# Substitutions in a nanobody against a Triticum xylanase inhibitor domain protein

The target is a xylanase inhibitor C-terminal domain-containing protein from Triticum.

Target sequence: MSEYSFLRFDANIPSQPPPGVHRQSTHILTPTQKSGHSYYVNLAGVRVGNSRVPSVTGEMFRRRRSGVGGCMIDIGTKMTAFVHAAYTHVEQAVRLHLQHRRAHFVQLQGHHLCVHQPAPHHDVLPSMTLHFENCAWLRVMPEHMFMKIVDEAGHQYQCLGLVSAWDMTVIGAMQQINHRFIFDLQASNPTLSFNPEACHLD

Starting nanobody (VHH), numbered sequentially along the chain: QVQLVESGGGLVQPRGSLRLSCAASGFTEPPFFMSWYRQAPGKEREMVSTITESGGVKNYSDSVKGRFTISRDNAKNTVYLHMNSLKPEDTAVYYCNAISFGPEPWGQGTQVTVSS

The two are predicted to dock like this:
């Protein structure tokens, strides 16, 4: 009576990343047998721009004894959701970054945090870096952290593309774009490895 | 505006079954997650089950694994919780929650009472 659902990768993938690209690796915690497309990982911290978000700790992302919580990577979910306590601090850090860069805030229905489209030559929008156990990290560039919104009059806005969840964290597909993910599930210590890789270069 | 309406609660005997429904309306896109939570008298609200947008990932608290099943129908914007082998400890108000951009709405809840 064995039930499992997990992603399998070719063991013989020629696995050299592109030149100048470093592959990151972290452990996969016991795979969810019924999920099919998600795995638990130990997220340890978050940076917004170059700044660590100090109130966000790995304990916020730890799966509890009751089986709830934790951090998953899931290709079946469009947007990354942070557990609410972490979301609040990450959103605040993004807001402070935008304030320091003198962004023009706007309220748009359905979005927590929006600004008018910044000028192309100004580095106003932050990146985000997800830090995992074993010193692995995933950098999310601003174009994958923010959504462009165009109103009926043609005005352009950038809105934070992260959402809050009650008691779990899920790294969604939008934050996985332009990365190759390799799931090694056959080892005694399953690992998730990843590196930048553009899927579409137009 | 967005609205969640739970239904299907009631009084049921131990080892019985019950099916809860949560209908979502007012969303422009399917919510990223839909979840069931419950709150027993004198306790904090706790997660029961969560299902992702695609329906491909389902999560359950250990207290309900093997007894409850979550599913969703995105065409109807409805999530279901099929509860089997009910125990007195499952007595609670069950709430539906949806995660999308903007406010995080909750339903009004539906009472489930398990007693002989």
């Amino acid at each position: 009576m064995s039930e499992y659902s997990f992603l399998r990768f070719d063991a013989n993938i020629p696995s050299q990343p592109p030149p100048g690209v470093h592959r990151q690796s972290t452990h996969i915690l016991t795979p969810t047998q019924k999920s099919g497309h998600s795995y638990y990982v130990n997220l340890a911290g978050v940076r917004v721009g170059n700044s660590r978000v100090p109130s966000v700790t790995g304990e916020m992302f730890r799966r509890r004894r009751s089986g709830v919580g934790g951090c998953m990577i899931d290709i079946g979910t469009k947007m990354t959701a942070f557990v609410h306590a972490a979301y609040t601090h990450v959103e605040q850090a993004v807001r402070l970054h935008l304030q320091h860069r003198r962004a023009h805030f706007v309220q748009l229905q359905g979005h927590h945090l929006c600004v008018h489209q910044p000028a192309p030559h100004h580095d106003v929008l932050p990146s985000m870096t997800l830090h995992f156990e074993n010193c692995a990290w995933l950098r999310v560039m601003p174009e994958h952290m923010f959504m462009k919104i165009v109103d009926e009059a043609g005005h352009q806005y950038q809105c934070l593309g992260l959402v809050s969840a009650w008691d779990m964290t899920v790294i969604g597909a939008m934050q996985q774009i332009n990365h190759r993910f390799i799931f090694d599930l056959q080892a005694s210590n399953p690992t998730l490895s990843f590196n930048p890789e553009a899927c579409h270069l137009d | 505006q967005v609205q969640l309406v739970e239904s299907g609660g009631g009084l049921v005997q131990p080892r019985g079954s019950l099916r809860l429904s949560c209908a979502a309306s007012g969303f422009t896109e399917p919510p990223f997650f839909m979840s069931w939570y419950r709150q027993a008298p004198g306790k904090e609200r706790e997660m029961v089950s969560t299902i992702t947008e695609s329906g491909g990932v389902k999560n359950y608290s250990d207290s309900v694994k093997g007894r409850f099943t979550i599913s969703r129908d995105n065409a109807k914007n409805t999530v279901y919780l099929h509860m089997n082998s009910l125990k007195p400890e499952d007595t609670a108000v069950y709430y539906c929650n949806a995660i999308s951009f903007g406010p995080e709405p909750w339903g009004q809840g539906t009472q489930v009472t398990v007693s002989s």

Every structure and every effect on binding described here is a computed estimate, and none has been measured.

## Trial 1: Lys58Ile

Lys58Ile in CDR2 gives a large predicted gain. The starting nanobody cannot be placed reliably on the target, whereas the variant settles with Ile58 against target Met72. A branched hydrocarbon plausibly suits this methionine better than a flexible, charged lysine. The variant becomes the parent sequence.

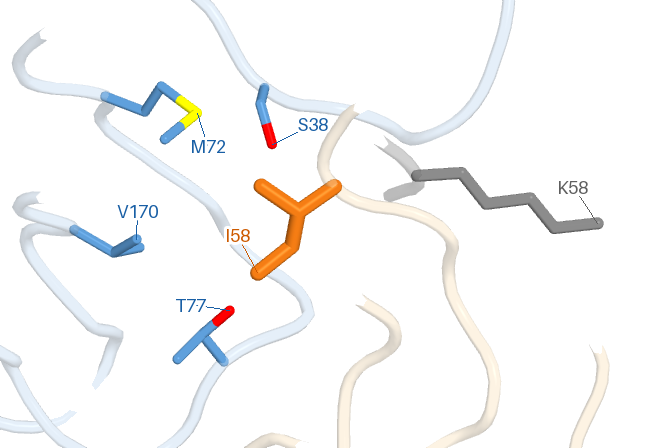
Lys58Ile with target Ser38, Met72, Thr77 and Val170, showing the old side chain in gray, the new one in orange and target residues in blue. Dashes in these pictures mark polar contacts in a single prediction; the text counts only contacts that most of the models share.

## Trial 2: Glu104Tyr

Glu104Tyr in CDR3 is predicted to be tolerated, with no clear benefit. Tyrosine rests against target Ser164 as glutamate does, but gives up the hydrogen bond to it. Binder Phe33 also loses contact with target Met168. Neither interaction seems essential, and the parent sequence stays.

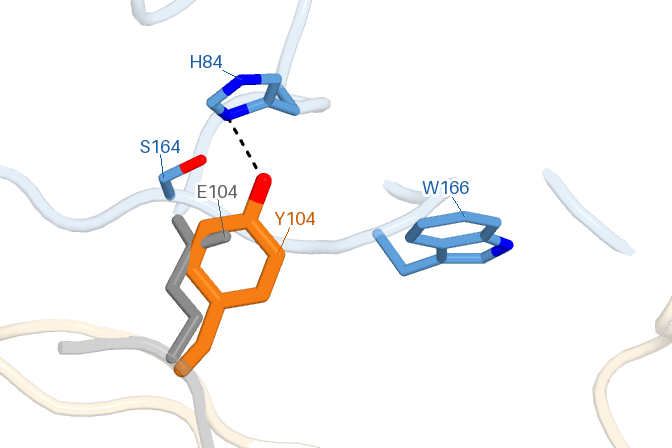
Glu104Tyr with target His84, Ser164 and Trp166.

## Trial 3: Asn59Ile/Gly102His

Asn59Ile/Gly102His, in CDR2 and CDR3, ranks about level with the parent sequence and is not kept. Ile59 trades a hydrogen bond to target Tyr40 for glancing contacts with target Gln33, Tyr40, Gly67 and Val68. His102 only brushes target Gly110, where glycine's backbone bonds to both Gly110 and His112. A new hydrogen bond from binder Lys65 to target Thr32, and relief of that lysine's repulsion with target Arg63, may compensate.

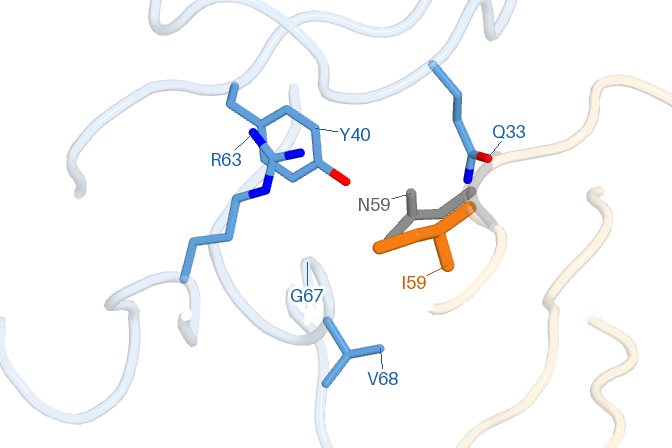
Asn59Ile with target Gln33, Tyr40, Arg63, Gly67 and Val68.

## Trial 4: Ser54Met/Phe101Tyr/Gly102Pro

The modelled interface deteriorates sharply with Ser54Met/Phe101Tyr/Gly102Pro, which is discarded. In the parent sequence, CDR2 Ser54 hydrogen-bonds to the backbone of target Gly76, and CDR3 Phe101 nestles among target Met79, His111, Met147, Gly161 and Val163. The variant has no dependable placement. A hydroxyl may be unwelcome in that largely nonpolar pocket, and proline could disrupt the backbone bonds of Gly102, but no single substitution can be blamed.

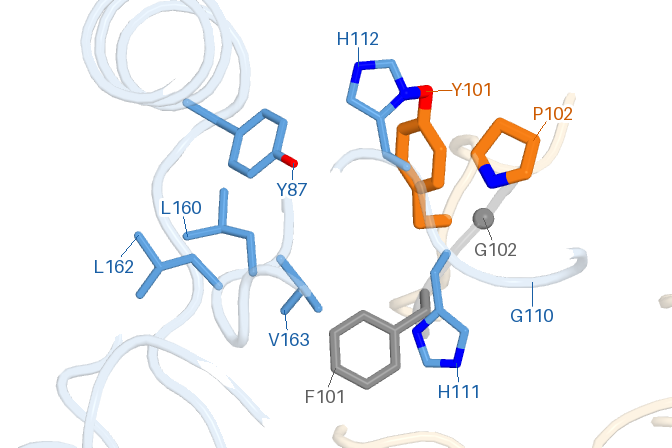
Phe101Tyr/Gly102Pro with target Tyr87, Gly110, His111, His112, Leu160, Leu162 and Val163.

## Trial 5: Phe33Asn/Thr52Ser

Phe33Asn/Thr52Ser is predicted to be very damaging, so the parent sequence stands. CDR1 Phe33 covers target Thr77, Ala81, Met168 and Val170, while CDR2 Thr52 only grazes target Asp74, Gly76 and Thr77. With both replaced, the binding geometry becomes uncertain. Loss of hydrophobic cover at position 33 is a likely cause, although the two substitutions are not separated.

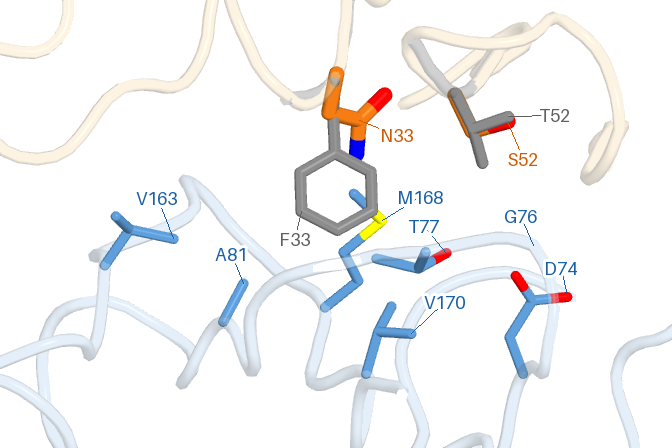
Phe33Asn/Thr52Ser laid onto the earlier design's pose, with target Asp74, Gly76, Thr77, Ala81, Val163, Met168 and Val170.

## Trial 6: Ser100Phe

Ser100Phe in CDR3 leaves the ranking essentially unchanged and is not adopted. Both side chains make only marginal contact with target Val163, so the ring finds little to bury. Nearby, binder Glu104 exchanges its hydrogen bond to target Ser164 for one to the backbone of target Trp166.

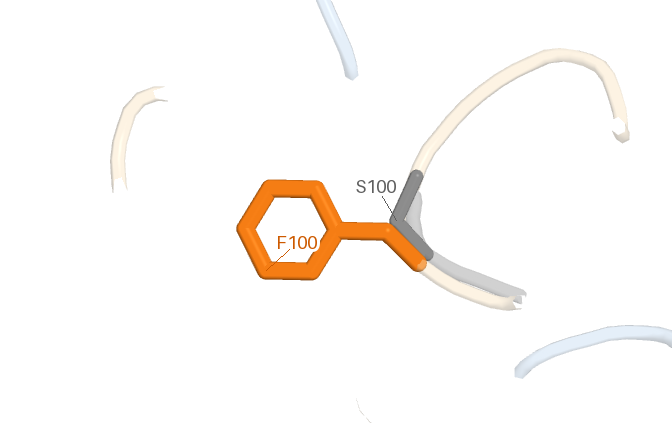
Ser100Phe, with no target residue close enough to be drawn.

## Trial 7: Val57Gln

Val57Gln in CDR2 ranks worse and is dropped. Valine has no persistent partner, whereas glutamine lies against target His37 and Asp74 and hydrogen-bonds to the His37 backbone. However, binder Ile58 leaves target Met72, and binder Ser54 and Glu104 lose their hydrogen bonds to the target. The new contacts apparently fail to repay those losses.

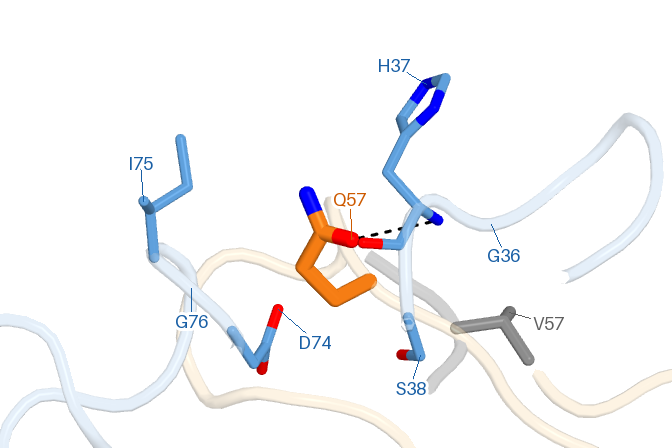
Val57Gln, with the old binder laid onto the new pose, beside target Gly36, His37, Ser38, Asp74, Ile75 and Gly76.

## Trial 8: Asn59Val/Pro103Gly/Glu104Tyr

Asn59Val/Pro103Gly/Glu104Tyr is predicted to stabilize the complex and becomes the parent sequence. Val59 replaces the hydrogen bond to target Tyr40 with nonpolar contact to target Val68. Tyr104 stays against target Ser164, now hydrogen-bonding to its backbone and to target His112. Position 103 has no steady contact before or after. Since Glu104Tyr alone is neutral, the gain seems to need at least one companion substitution. Glycine might, for example, loosen CDR3 enough to reposition the tyrosine.

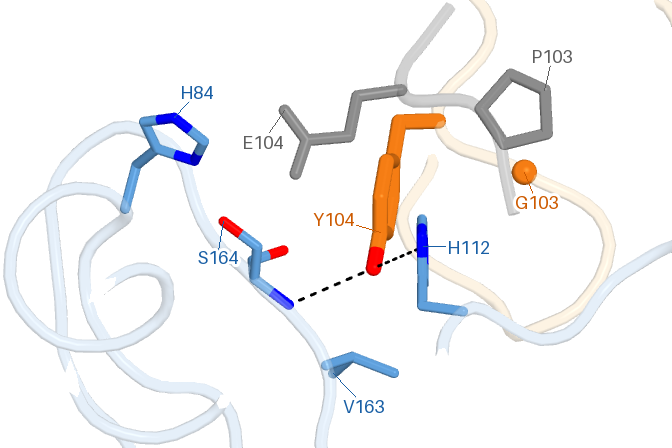
Pro103Gly/Glu104Tyr with target His84, His112, Val163 and Ser164.

## Trial 9: Phe33His

A predicted loss follows Phe33His, and the parent sequence is retained. Histidine remains against target Thr77 and Val170 and adds a hydrogen bond to Thr77, but loses target Ala81. The backbone of binder Ile58 also loses a bond to target Ser38. The patch under position 33 appears to favor a nonpolar side chain over a polar ring.

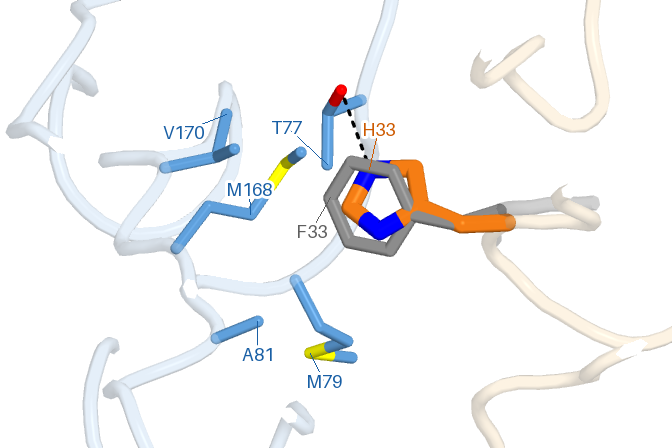
Phe33His with target Thr77, Met79, Ala81, Met168 and Val170.

## Trial 10: Phe33Leu/Ser100Phe

With Phe33Leu/Ser100Phe the modelled interface improves, and both substitutions enter the parent sequence. Leu33 keeps only target Thr77 among phenylalanine's partners, and Phe100 still just skims target Val163. The gains lie elsewhere: binder Tyr37 meets target Trp166, binder Tyr104 reaches target His84, and the backbone of binder Ile58 bonds to target Thr32. A smaller hydrophobic residue at 33 may let the nanobody seat better, but Ser100Phe is neutral only on an earlier parent sequence, so the credit remains shared.

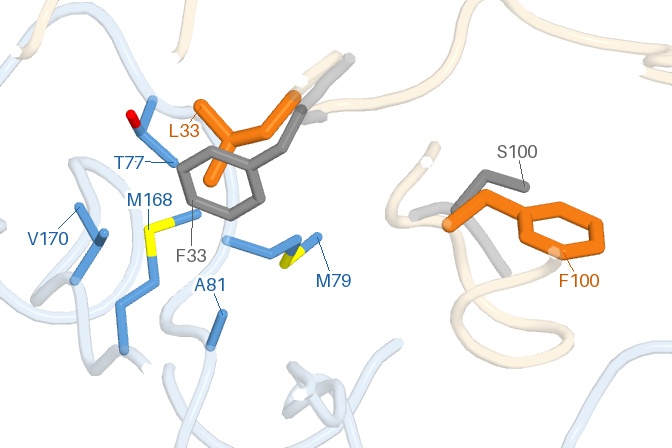
Phe33Leu/Ser100Phe with target Thr77, Met79, Ala81, Met168 and Val170.

## Trial 11: Glu53Phe/Ile58Lys/Gly102Asp

Glu53Phe/Ile58Lys/Gly102Asp ranks far worse and is rejected. In CDR2, Phe53 cannot keep glutamate's salt bridge to target Lys78, and Lys58 abandons target Met72 and Asp74. Asp102 leans on target Gly110, but the nanobody shifts, and binder Leu33, Tyr37 and Tyr104 each lose packing. The result fits the poor showing of Lys58 in the starting design, though all three substitutions may contribute.

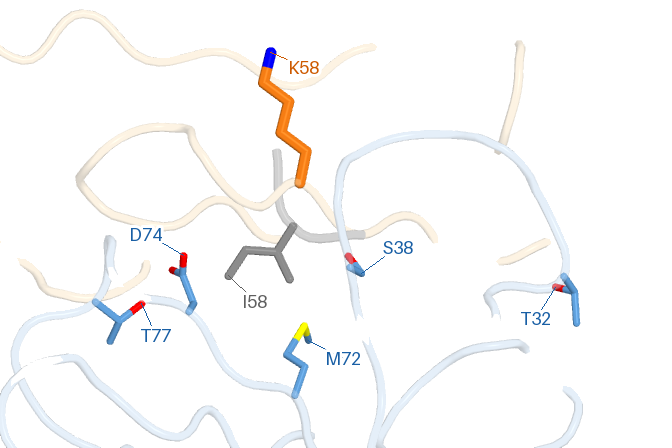
Ile58Lys with target Thr32, Ser38, Met72, Asp74 and Thr77.

## Trial 12: Phe101Leu/Gly103Tyr

Phe101Leu/Gly103Tyr is predicted to destabilize the complex and is not carried forward. Leu101 retains most of the pocket contacts but loses target Gly161 and a backbone hydrogen bond to target His112. Tyr103, like glycine, hardly engages the target. The binder moves, separating its Leu33 from target Thr77. Poorer pocket filling or a less flexible loop could be responsible.

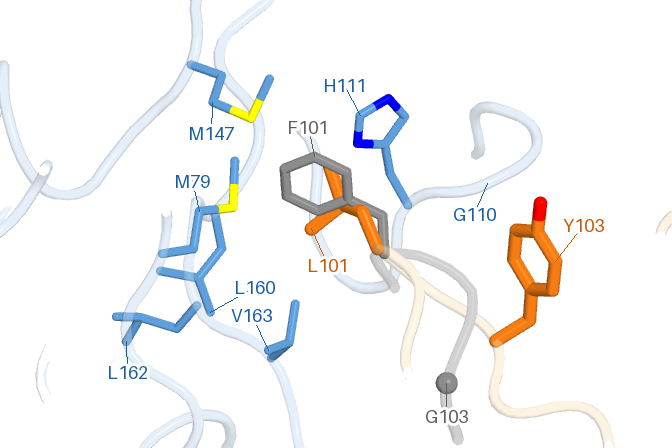
Phe101Leu/Gly103Tyr with target Met79, Gly110, His111, Met147, Leu160, Leu162 and Val163.

## Trial 13: Ile58Val/Gly103Gln

Ile58Val/Gly103Gln brings a large predicted loss, leaving the parent sequence in place. Valine, only one carbon smaller, no longer reaches target Met72 and Asp74, and Gln103 finds no lasting partner. Binder Tyr104 also comes away from target His84 and Ala165. Reach may matter at position 58, but its effect cannot be separated from the loss of Gly103.

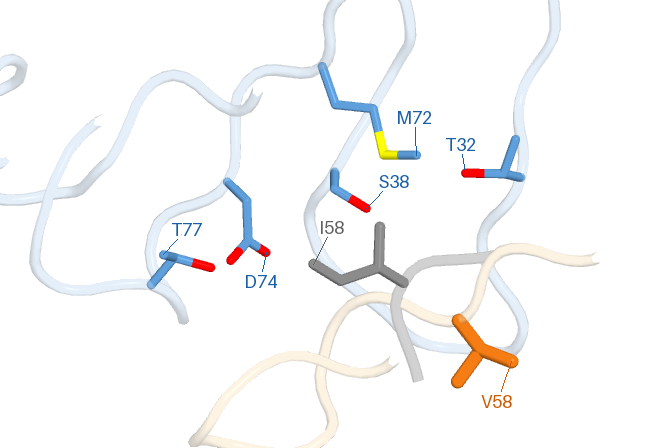
Ile58Val with target Thr32, Ser38, Met72, Asp74 and Thr77.

## Trial 14: Leu33Ser/Gly102Leu

Leu33Ser/Gly102Leu is predicted to be severely damaging and is set aside. Ser33 loses leucine's contact with target Thr77, while Leu102 sits more closely against target Gly110 and His112 than glycine does. A polar residue at 33 again accompanies a loss, although restricting the backbone at 102 may add to it.

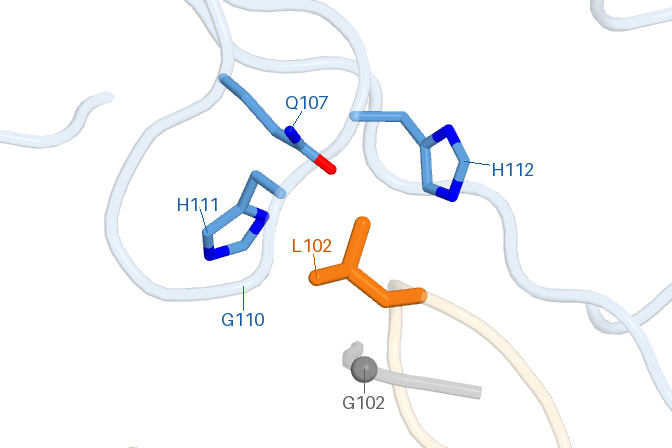
Gly102Leu with target Gln107, Gly110, His111 and His112.

## Trial 15: Phe32Arg

The modelled interface deteriorates greatly with Phe32Arg in CDR1, and the parent sequence holds. Phenylalanine lies against target Lys78, Met79 and Val163, whereas arginine keeps no stable contact. Binder Phe101 also loses target His111. A positive charge is probably ill suited to a nonpolar surface beside a lysine.

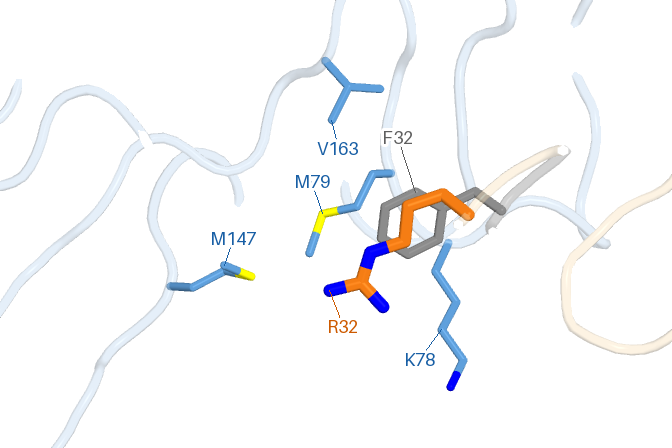
Phe32Arg with target Lys78, Met79, Met147 and Val163.

## Trial 16: Thr52Asn

Thr52Asn in CDR2 is predicted to be advantageous and is kept. Threonine simply rests on target Gly76. Asparagine extends that contact to target Thr77 and hydrogen-bonds to target Asp74 and the Gly76 backbone, so its longer amide seems to match this polar stretch. The salt bridge from binder Glu53 to target Lys78 and the backbone bond from binder Ile58 to target Thr32 both disappear, suggesting that neither is essential.

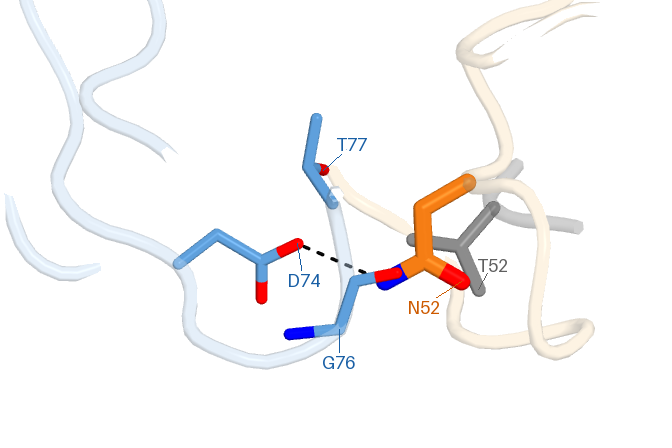
Thr52Asn with target Asp74, Gly76 and Thr77.

## The final design and what the target wants

The best design carries Phe33Leu/Thr52Asn/Lys58Ile/Asn59Val/Ser100Phe/Pro103Gly/Glu104Tyr. It ranks far better than the start, and its interface is predicted with confidence.

Final sequence: QVQLVESGGGLVQPRGSLRLSCAASGFTEPPFLMSWYRQAPGKEREMVSTINESGGVIVYSDSVKGRFTISRDNAKNTVYLHMNSLKPEDTAVYYCNAIFFGGYPWGQGTQVTVSS

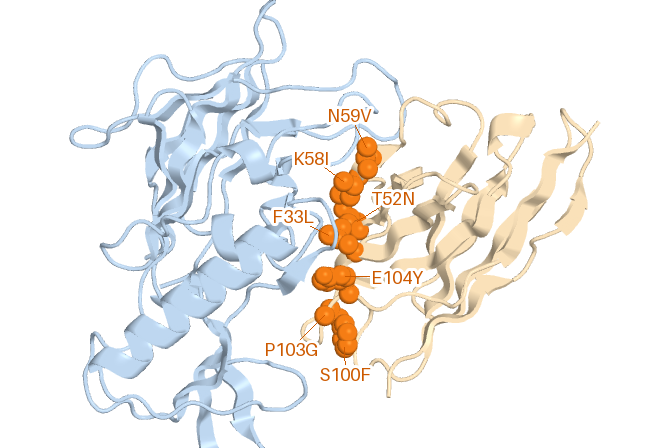
The final complex, with the target in pale blue, the binder in pale orange and side chains that differ from the start as orange spheres.

The predictions favor a largely hydrophobic binding face. In CDR1, that means Phe32 against target Lys78, Met79 and Val163, and a nonpolar residue such as Leu33 over target Thr77 and Val170. In CDR2, they favor Ile58 on target Met72 and Asp74, with the Asn52 amide bonding to target Asp74 and Gly76. In CDR3, Phe101 occupies the pocket of target Met79, His111, Met147 and Val163.

Binder Val59, Gly103 and Tyr104 are favored as a set, with the valine on target Val68 and the tyrosine against target His84 and Ser164 to Trp166. Binder framework residues Tyr37, Met47 and Trp106, never varied here, cover target Trp166 to Met168.

The predictions disfavor arginine at binder position 32, polar residues at 33, glutamine at 57 and lysine at 58. Smaller side chains at 58 or 101 and bulky ones at 103 are also suspect, though tested only in combination. An added hydrogen bond appears to help when the surrounding hydrophobic packing survives.